Side-chain preferences of a nanobody against a DeoR/GlpR family regulator

The starting design is a 116-residue nanobody that lays its framework, CDR2 and CDR3 against a DeoR/GlpR family DNA-binding transcription regulator from Bacillaceae. All structures and binding effects described here are computed, not measured, and may be mistaken.

Target sequence, possibly a single domain: MWVDILFTSAYAFNLKDGLTDFSYYEVELKRKMVSVSNKIIALLDHSKMDKSSIATFAKTEEIDLLITDKEPTTEIIQYFHDEGKNLEIAK

Starting design: EVQLVESGGGLVQAGGSLRLFCAASGFNISDDDMAWLRQAPGKRREWVALITKRGRTAYADSVKDRFTISRDNAKNTVSLQMNSLKPEDTAIYFCARIPDGQPLLWGQGTQVTVSS

Modelled complex:
């Protein structure tokens, strides 16, 4: 089964570690869904940025679109711009 | 049983407007982020608009400033106001409840056709 678009949150995100969560069970489930999905949309509020948790379920390069509620750091903005990937601010 | 039913689609001339509606049953939308997606002929489904449970909105660049997503938690509905429609907006439009890391649940969709 292939998934066209997968929306996912995370407990924490940073450019180095990607999308991370606090439970191996959650990480395993999310990792499986990421592996069968065509497009990954990360939904992260600003409180999740520049942090890390127990385990990665999606690498930063696997994210196709980041939607957040506040402008993130210049480094994050630059990454998505340089990779030709979209970043949107929910207002 | 969880269901989403889209309505309001139709044929409209370029430059025109339509309002789509999504009626949810089997759950309260007040607890969920909701989205509109669309699928044009021969293309993969793409995200159009999102509204969070707290009312924040985000839009794909291609529809920004033309489309407005809104929610009515009391009626358990989500709507999409589409202005300044273009032929490239022609698609089946789907309402969706956004799950966390699971496949989307969506309805049957409603056809929007924009003639030049």
């Amino acid at each position: 089964m292939w998934v066209d678009i997968l929306f996912t949150s995370a407990y924490a995100f940073n450019l180095k570690d990607g999308l991370t969560d606090f439970s191996y069970y959650e990480v395993e489930l999310k990792r499986k869904m990421v592996s069968v999905s065509n497009k990954i949309i990360a939904l992260l509020d600003h409180s999740k940025m520049d942090k890390s948790s127990i385990a990665t379920f999606a690498k930063t390069e696997e994210i196709d679109l980041l939607i957040t509620d506040k402008e993130p750091t210049t480094e994050i903005i630059q990454y998505f711009h340089d990779e030709g990937k979209n970043l949107e601010i929910a207002k | 049983e969880v269901q989403l039913v889209e309505s309001g689609g139709g044929l409209v001339q370029a430059g025109g407007s339509l309002r789509l509606f999504c009626a949810a049953s089997g759950f309260n939308i007040s607890d969920d982020d909701m989205a509109w997606l669309r699928q044009a002929p021969g293309k993969r489904r793409e995200w159009v608009a999102l509204i969070t449970k707290r009312g924040r909105t985000a839009y794909a660049d291609s529809v920004k400033d033309r489309f407005t997503i809104s929610r009515d938690n009391a009626k358990n509905t989500v709507s999409l106001q589409m202005n300044s429609l273009k032929p490239e907006d022609t698609a089946i439009y789907f309402c969706a409840r956004i799950p966390d890391g699971q496949p989307l649940l969506w309805g049957q969709g409603t056809q929007v056709t924009v003639s030049s």

Numbering is sequential along each chain and follows no antibody scheme. The binder's Trp47, Leu50, Ile98 and Leu104 cover hydrophobic strand residues of the target, including Phe7, Leu43 and Ile67. Backbone hydrogen bonds join binder Gly101 to target Phe7 and binder Thr57 to target Lys91. The binder's Arg44, Lys64 and Asp100 form salt bridges with the target's Asp4, Glu88 and Lys30, respectively. Each round makes replacements in the running best, initially this design, and is judged against it.

Scoring Asp33→Asn/Tyr59→Phe/Gly101→Ser in round 1 suggests essentially unchanged binding, and the starting design stays. Binder positions 33 and 59 still only graze the target. The serine keeps the backbone bond to target Phe7, hydrogen-bonds to Thr8 and touches Lys30, but the set gains nothing overall from these additions.

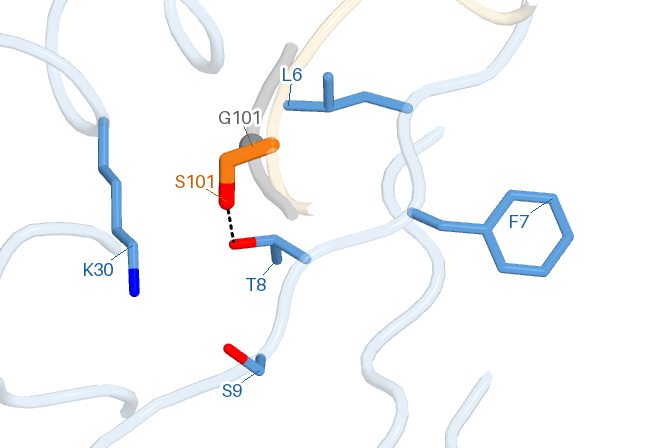
Gly101→Ser near target Phe7, Thr8 and Lys30, with the old side chain gray, the new one orange and target residues blue. The close-ups each come from a single predicted structure, whose polar contacts are dashed; some don't hold up in repeat predictions, and the text doesn't count them.

In round 2, the Thr52→Phe variant is predicted to recognize the target better and becomes the running best. This CDR2 threonine has no lasting contact, whereas phenylalanine rests against target Ile67 and Ala90. The ring probably helps by covering nonpolar surface beyond the reach of threonine.

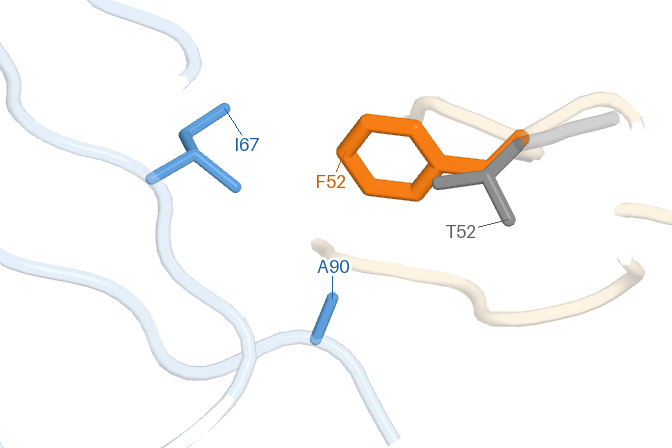
Thr52→Phe beside target Ile67 and Ala90.

In silico, Ile98→Val/Gly101→Leu/Gln102→Leu in round 3 should lower affinity sharply, and it is discarded. Binder Val98 still meets target Phe7, but Leu101 loses the backbone bond to that residue and leans on target Lys30. Binder Leu102 makes no stable contact, and Asp100 loses its links to target Thr8 and Lys30. A bulky residue at 101 may displace the loop, although these replacements are not separated.

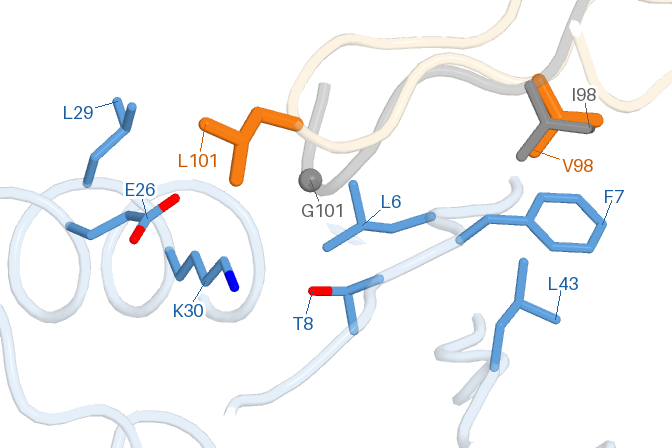
Gly101→Leu and Ile98→Val with target Phe7, Thr8, Lys30 and Leu43.

In round 4, predicted binding of the Ile98→Glu/Asp100→Trp/Gly101→Leu variant is severely impaired. It cannot be placed reliably on the target, so its contacts are unknown. Plausible costs include putting a charge beside target Phe7 and removing the carboxylate that pairs with target Lys30.

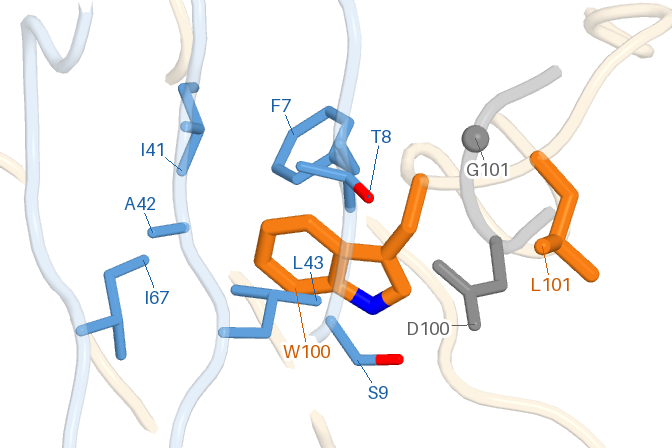
Asp100→Trp and Gly101→Leu, overlaid on the earlier design's pose, near target Phe7, Thr8 and Ser9.

Under Leu50→Ile in round 5, computed affinity hardly moves, and leucine is retained. The side chain shifts from target Ile67 to Phe7, while binder Trp47 loses its own contact with that ring. Hydrophobic packing seems to be redistributed without a net gain.

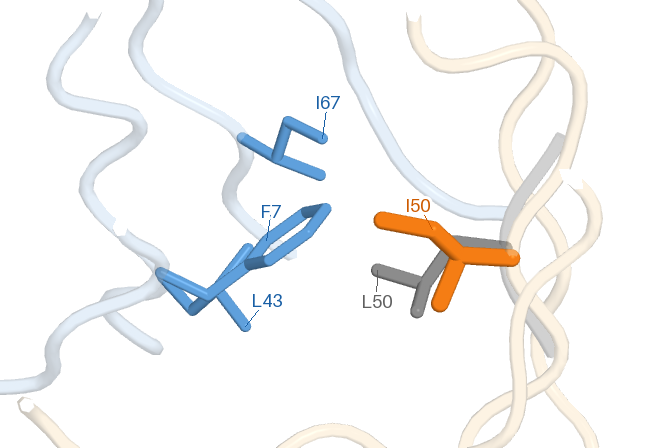
Leu50→Ile among target Phe7, Leu43 and Ile67.

Scoring Asp32→Tyr/Gln102→Arg/Leu104→Ile in round 6 suggests better binding, and all three are carried forward. Where glutamine only brushes target Leu6 and Phe7, arginine reaches the target's helix, pairing with Glu26 and lying against Leu29. Its charged tip and long aliphatic stem suit that combination. Binder Ile104 keeps target Phe7 and adds Ile5, while binder position 32 stays out of contact. The arginine is a likely contributor, but is not tested alone.

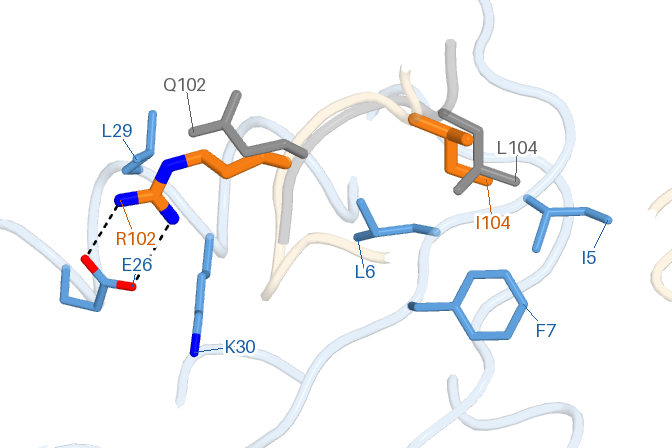
Gln102→Arg and Leu104→Ile with target Ile5, Phe7, Glu26 and Leu29.

In round 7, the Ile29→Val/Lys53→Thr/Arg54→Asp variant shows better modelled recognition and becomes the running best. None of these positions holds a contact before or after. Elsewhere, binder Leu50 moves from target Leu43 to Phe7, and binder Asp100 loses a hydrogen bond to target Ser9. CDR2 becomes less positive, but the contacts do not explain the gain.

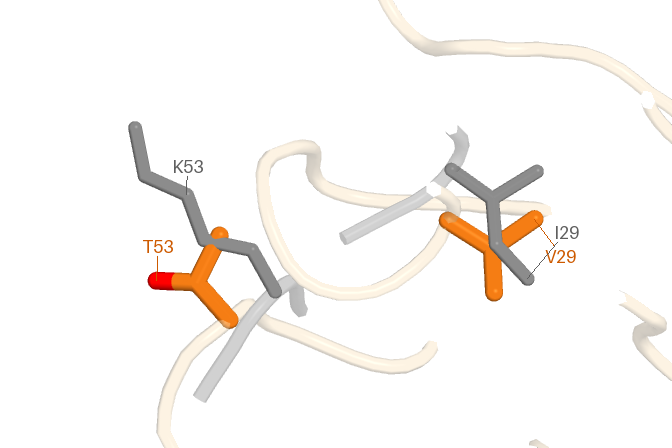
Ile29→Val and Lys53→Thr, with no target residue near enough to draw.

By calculation, Arg102→Ile/Pro103→Val/Ile104→Arg in round 8 should reduce affinity greatly. Binder Ile102 keeps target Leu29 but cannot pair with Glu26. The valine gives up proline's packing on target Met33, and the new arginine gives up isoleucine's on Phe7. The penalty probably reflects CDR3 losing charged and nonpolar contacts together.

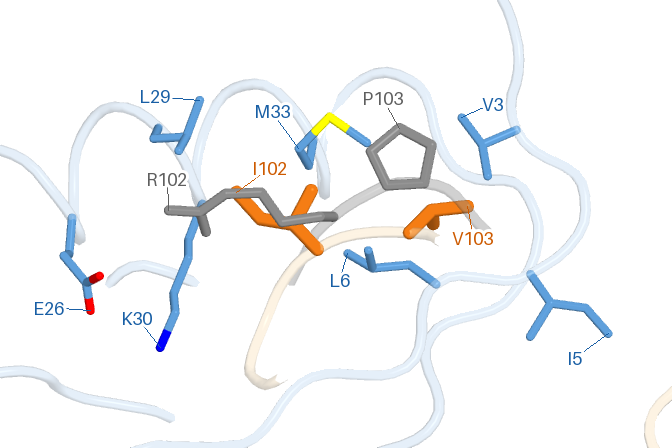
Arg102→Ile and Pro103→Val near target Glu26, Leu29 and Met33.

In round 9, the Asp54→Ser/Gly101→Ala/Ile104→Asp variant is strongly impaired in predicted binding. Binder position 54 remains off the interface, and the alanine preserves the backbone bond to target Phe7 while touching Thr8. The aspartate at 104, however, loses isoleucine's contact with target Phe7. Exchanging a hydrophobic partner of that ring for a charge is the most plausible cause.

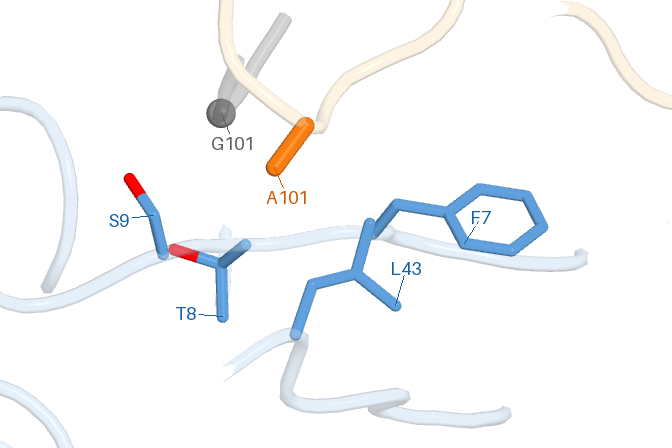
Gly101→Ala, with the old binder overlaid on the new pose, near target Phe7, Thr8 and Ser9.

Under Leu50→Met/Gly101→Ser/Ile104→Phe in round 10, expected affinity falls steeply. All three positions keep their contact with target Phe7, and they reach further target residues: Leu43 for methionine, Thr8 and Lys30 for serine, and Ile5 for phenylalanine. Yet hydrogen bonds are lost between binder Arg45 and target Asp4 and between binder Asp100 and target Thr8. Since the serine is tolerated in round 1, the new hydrophobic residues may be disturbing the fit.

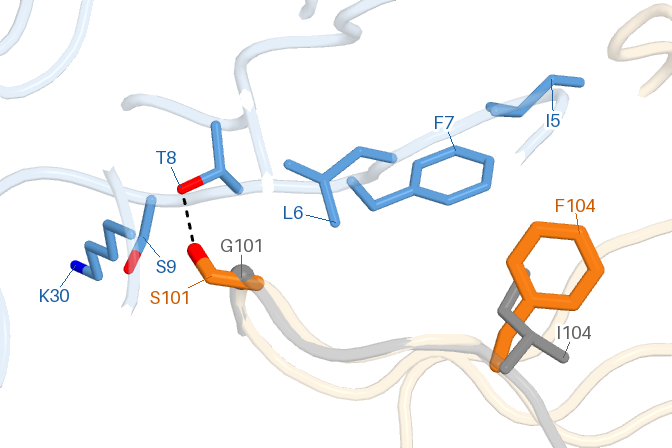
Gly101→Ser and Ile104→Phe with target Ile5, Phe7, Thr8 and Lys30.

Scoring Phe52→Arg/Ala58→Lys/Ile104→Leu in round 11 suggests far poorer binding, and no dependable arrangement of the complex emerges. In the running best, binder Phe52 and Ala58 together cover target Leu43, Ile67 and Ala90. Long cationic side chains probably suit this nonpolar patch badly. Leucine at 104 is less suspect, being present in the starting design.

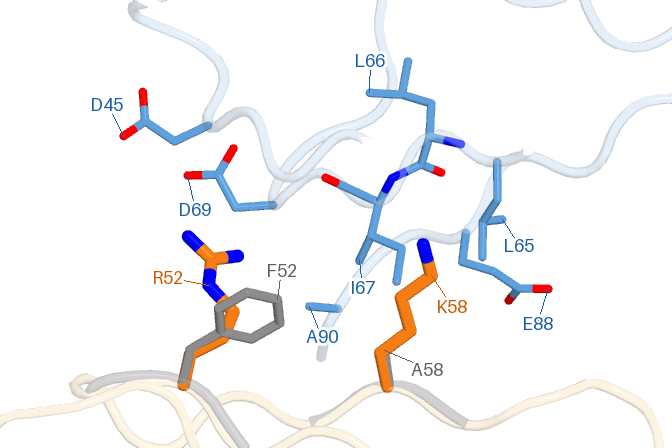
Phe52→Arg and Ala58→Lys, overlaid on the earlier design's pose, near target Ile67 and Ala90.

In round 12, the Val29→Ile/Thr53→Pro/Arg102→Glu variant is predicted to recognize the target much less well. Binder positions 29 and 53 stay out of contact, while the glutamate loses arginine's hold on target Glu26 and Leu29. Repulsion between the glutamates is a reasonable explanation, though proline could also alter CDR2. A new salt bridge from binder Arg56 to target Asp69 does not compensate.

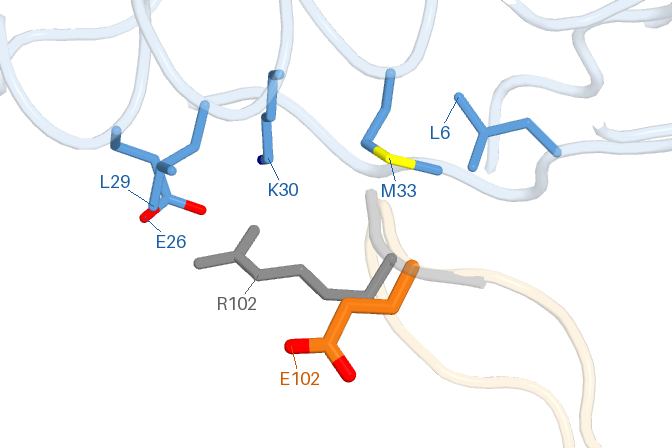
Arg102→Glu near target Glu26, Leu29, Lys30 and Met33.

In silico, Arg56→Tyr/Tyr59→Trp/Ile104→Phe in round 13 should weaken affinity drastically. The variant's placement is too uncertain to assign contacts. It removes an arginine that lies against target Asp69, Ala90 and Lys91 and enlarges two other side chains, so lost contacts and crowding are both possible.

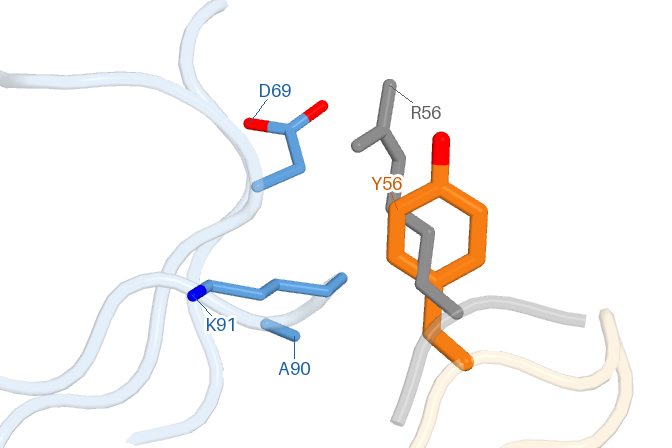
Arg56→Tyr with target Asp69, Ala90 and Lys91.

In round 14, modelled binding of the Arg56→Trp variant is impaired, and arginine stays. Tryptophan still lies against target Ala90 and Lys91, but loses the contact with Asp69 and the hydrogen bond to the Ala90 backbone. This single replacement suggests that the site favors a flexible, positive hydrogen-bond donor over aromatic bulk.

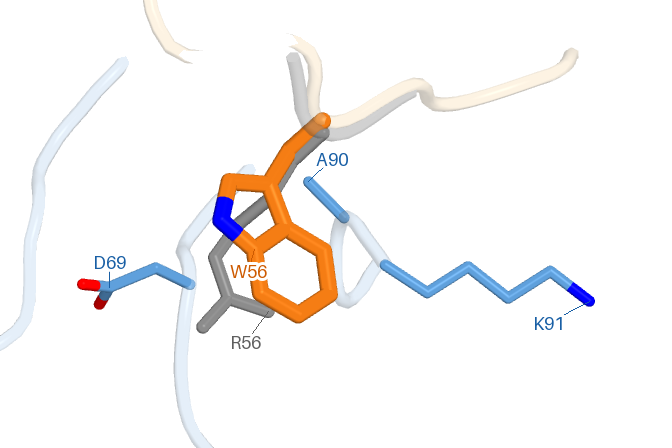
Arg56→Trp beside target Asp69, Ala90 and Lys91.

Under Tyr32→Asp/Phe52→Thr/Asp54→Gly in round 15, predicted affinity stays about level, and the running best is kept. Binder positions 32 and 54 have no stable contact either way, while threonine forfeits the ring's packing on target Leu43, Ile67 and Ala90. The contacts do not explain why this costs so little. The benefit seen in round 2 may depend on context or be balanced here by the other replacements.

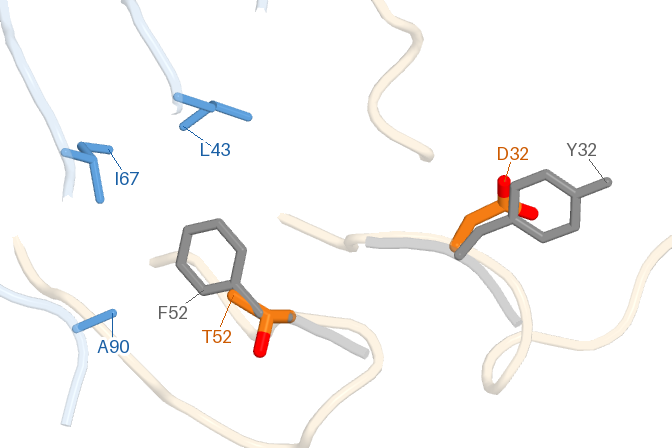
Phe52→Thr and Tyr32→Asp, shown with target Leu43, Ile67 and Ala90.

Scoring Gly101→Gln in round 16 suggests much weaker binding. Like leucine in round 3, glutamine rests on target Lys30 and loses the backbone bond to Phe7, and CDR2 contacts also shift. Here the position is isolated. Alanine and serine both preserve that bond, so the likely constraint is size, with longer side chains preventing the backbones from pairing.

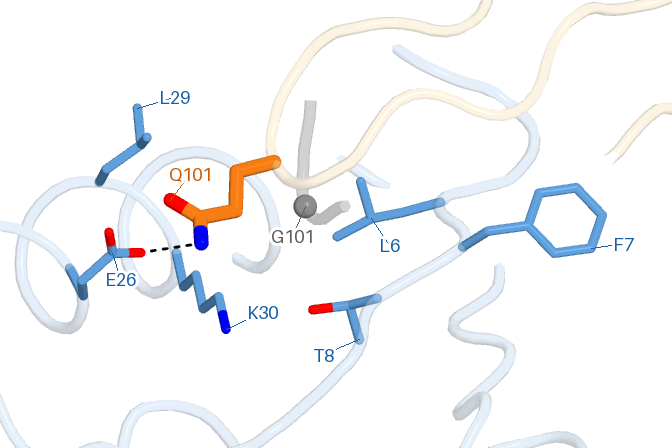
Gly101→Gln near target Phe7, Thr8 and Lys30.

In round 17, computed recognition by the Leu50→Lys/Arg56→Gly/Ala58→Ser variant is far poorer, with no trustworthy bound position. The replacements put a charge where leucine meets target Phe7, add a hydroxyl beside Ala90 and remove the arginine favored in round 14. Any of these could contribute.

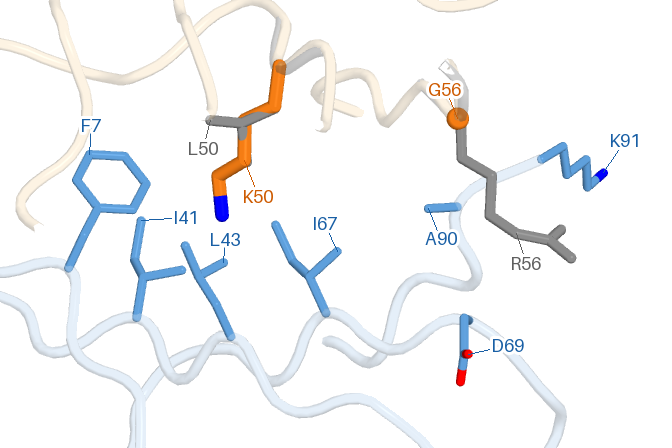
Leu50→Lys and Arg56→Gly, overlaid on the earlier design's pose, near target Phe7, Leu43, Asp69 and Ala90.

By calculation, Leu50→Ile/Phe52→Leu/Tyr59→Phe in round 18 should leave affinity much the same, and it is not adopted. Binder position 50 switches from target Phe7 to Leu43, the new leucine only skims target Ala90, and position 59 still grazes target Glu88. Binder Arg56 gains a hydrogen bond to the backbone of target Asp69, which may offset the reduced packing.

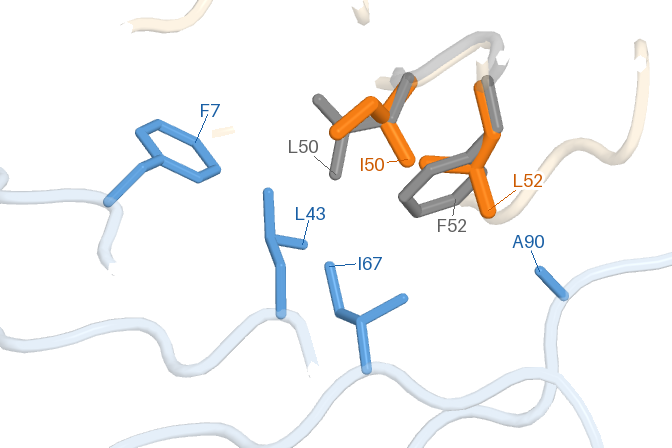
Leu50→Ile and Phe52→Leu with target Phe7, Leu43, Ile67 and Ala90.

The overall best is the design from round 7, which carries Ile29→Val/Asp32→Tyr/Thr52→Phe/Lys53→Thr/Arg54→Asp/Gln102→Arg/Leu104→Ile. It is predicted to bind far better than the start, with a confidently modelled interface.

Final design: EVQLVESGGGLVQAGGSLRLFCAASGFNVSDYDMAWLRQAPGKRREWVALIFTDGRTAYADSVKDRFTISRDNAKNTVSLQMNSLKPEDTAIYFCARIPDGRPILWGQGTQVTVSS

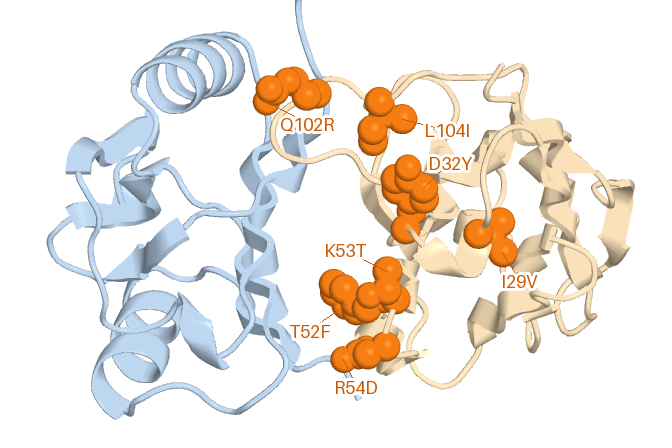
The whole final complex, with the target pale blue, the binder pale orange and side chains that differ from the start as orange spheres.

The predictions favor a binder that covers the target's hydrophobic strands, from Phe7 to Ile67, with nonpolar side chains. On the binder, this means Trp47, which is never varied, Ile98, and leucine or isoleucine at 50 and 104. Phenylalanine at 52 helps when introduced alone, though smaller uncharged residues are tolerated alongside other replacements. Position 101 should stay small enough to pair with the backbone of target Phe7, as glycine and serine do.

Around this center, the predictions favor binder Arg56 against target Asp69 and Ala90, binder Asp100 against target Thr8 and Lys30, binder Arg102 against target Glu26 and Leu29, and binder Pro103 against target Met33. The last three preferences rest on combined replacements. The clearest things to avoid are a long side chain at 101 and aromatic bulk in place of Arg56. With less certainty, the predictions also disfavor charges at 50, 52, 58, 98 or 104, an acid at 102, and phenylalanine at 104, even where it adds contacts.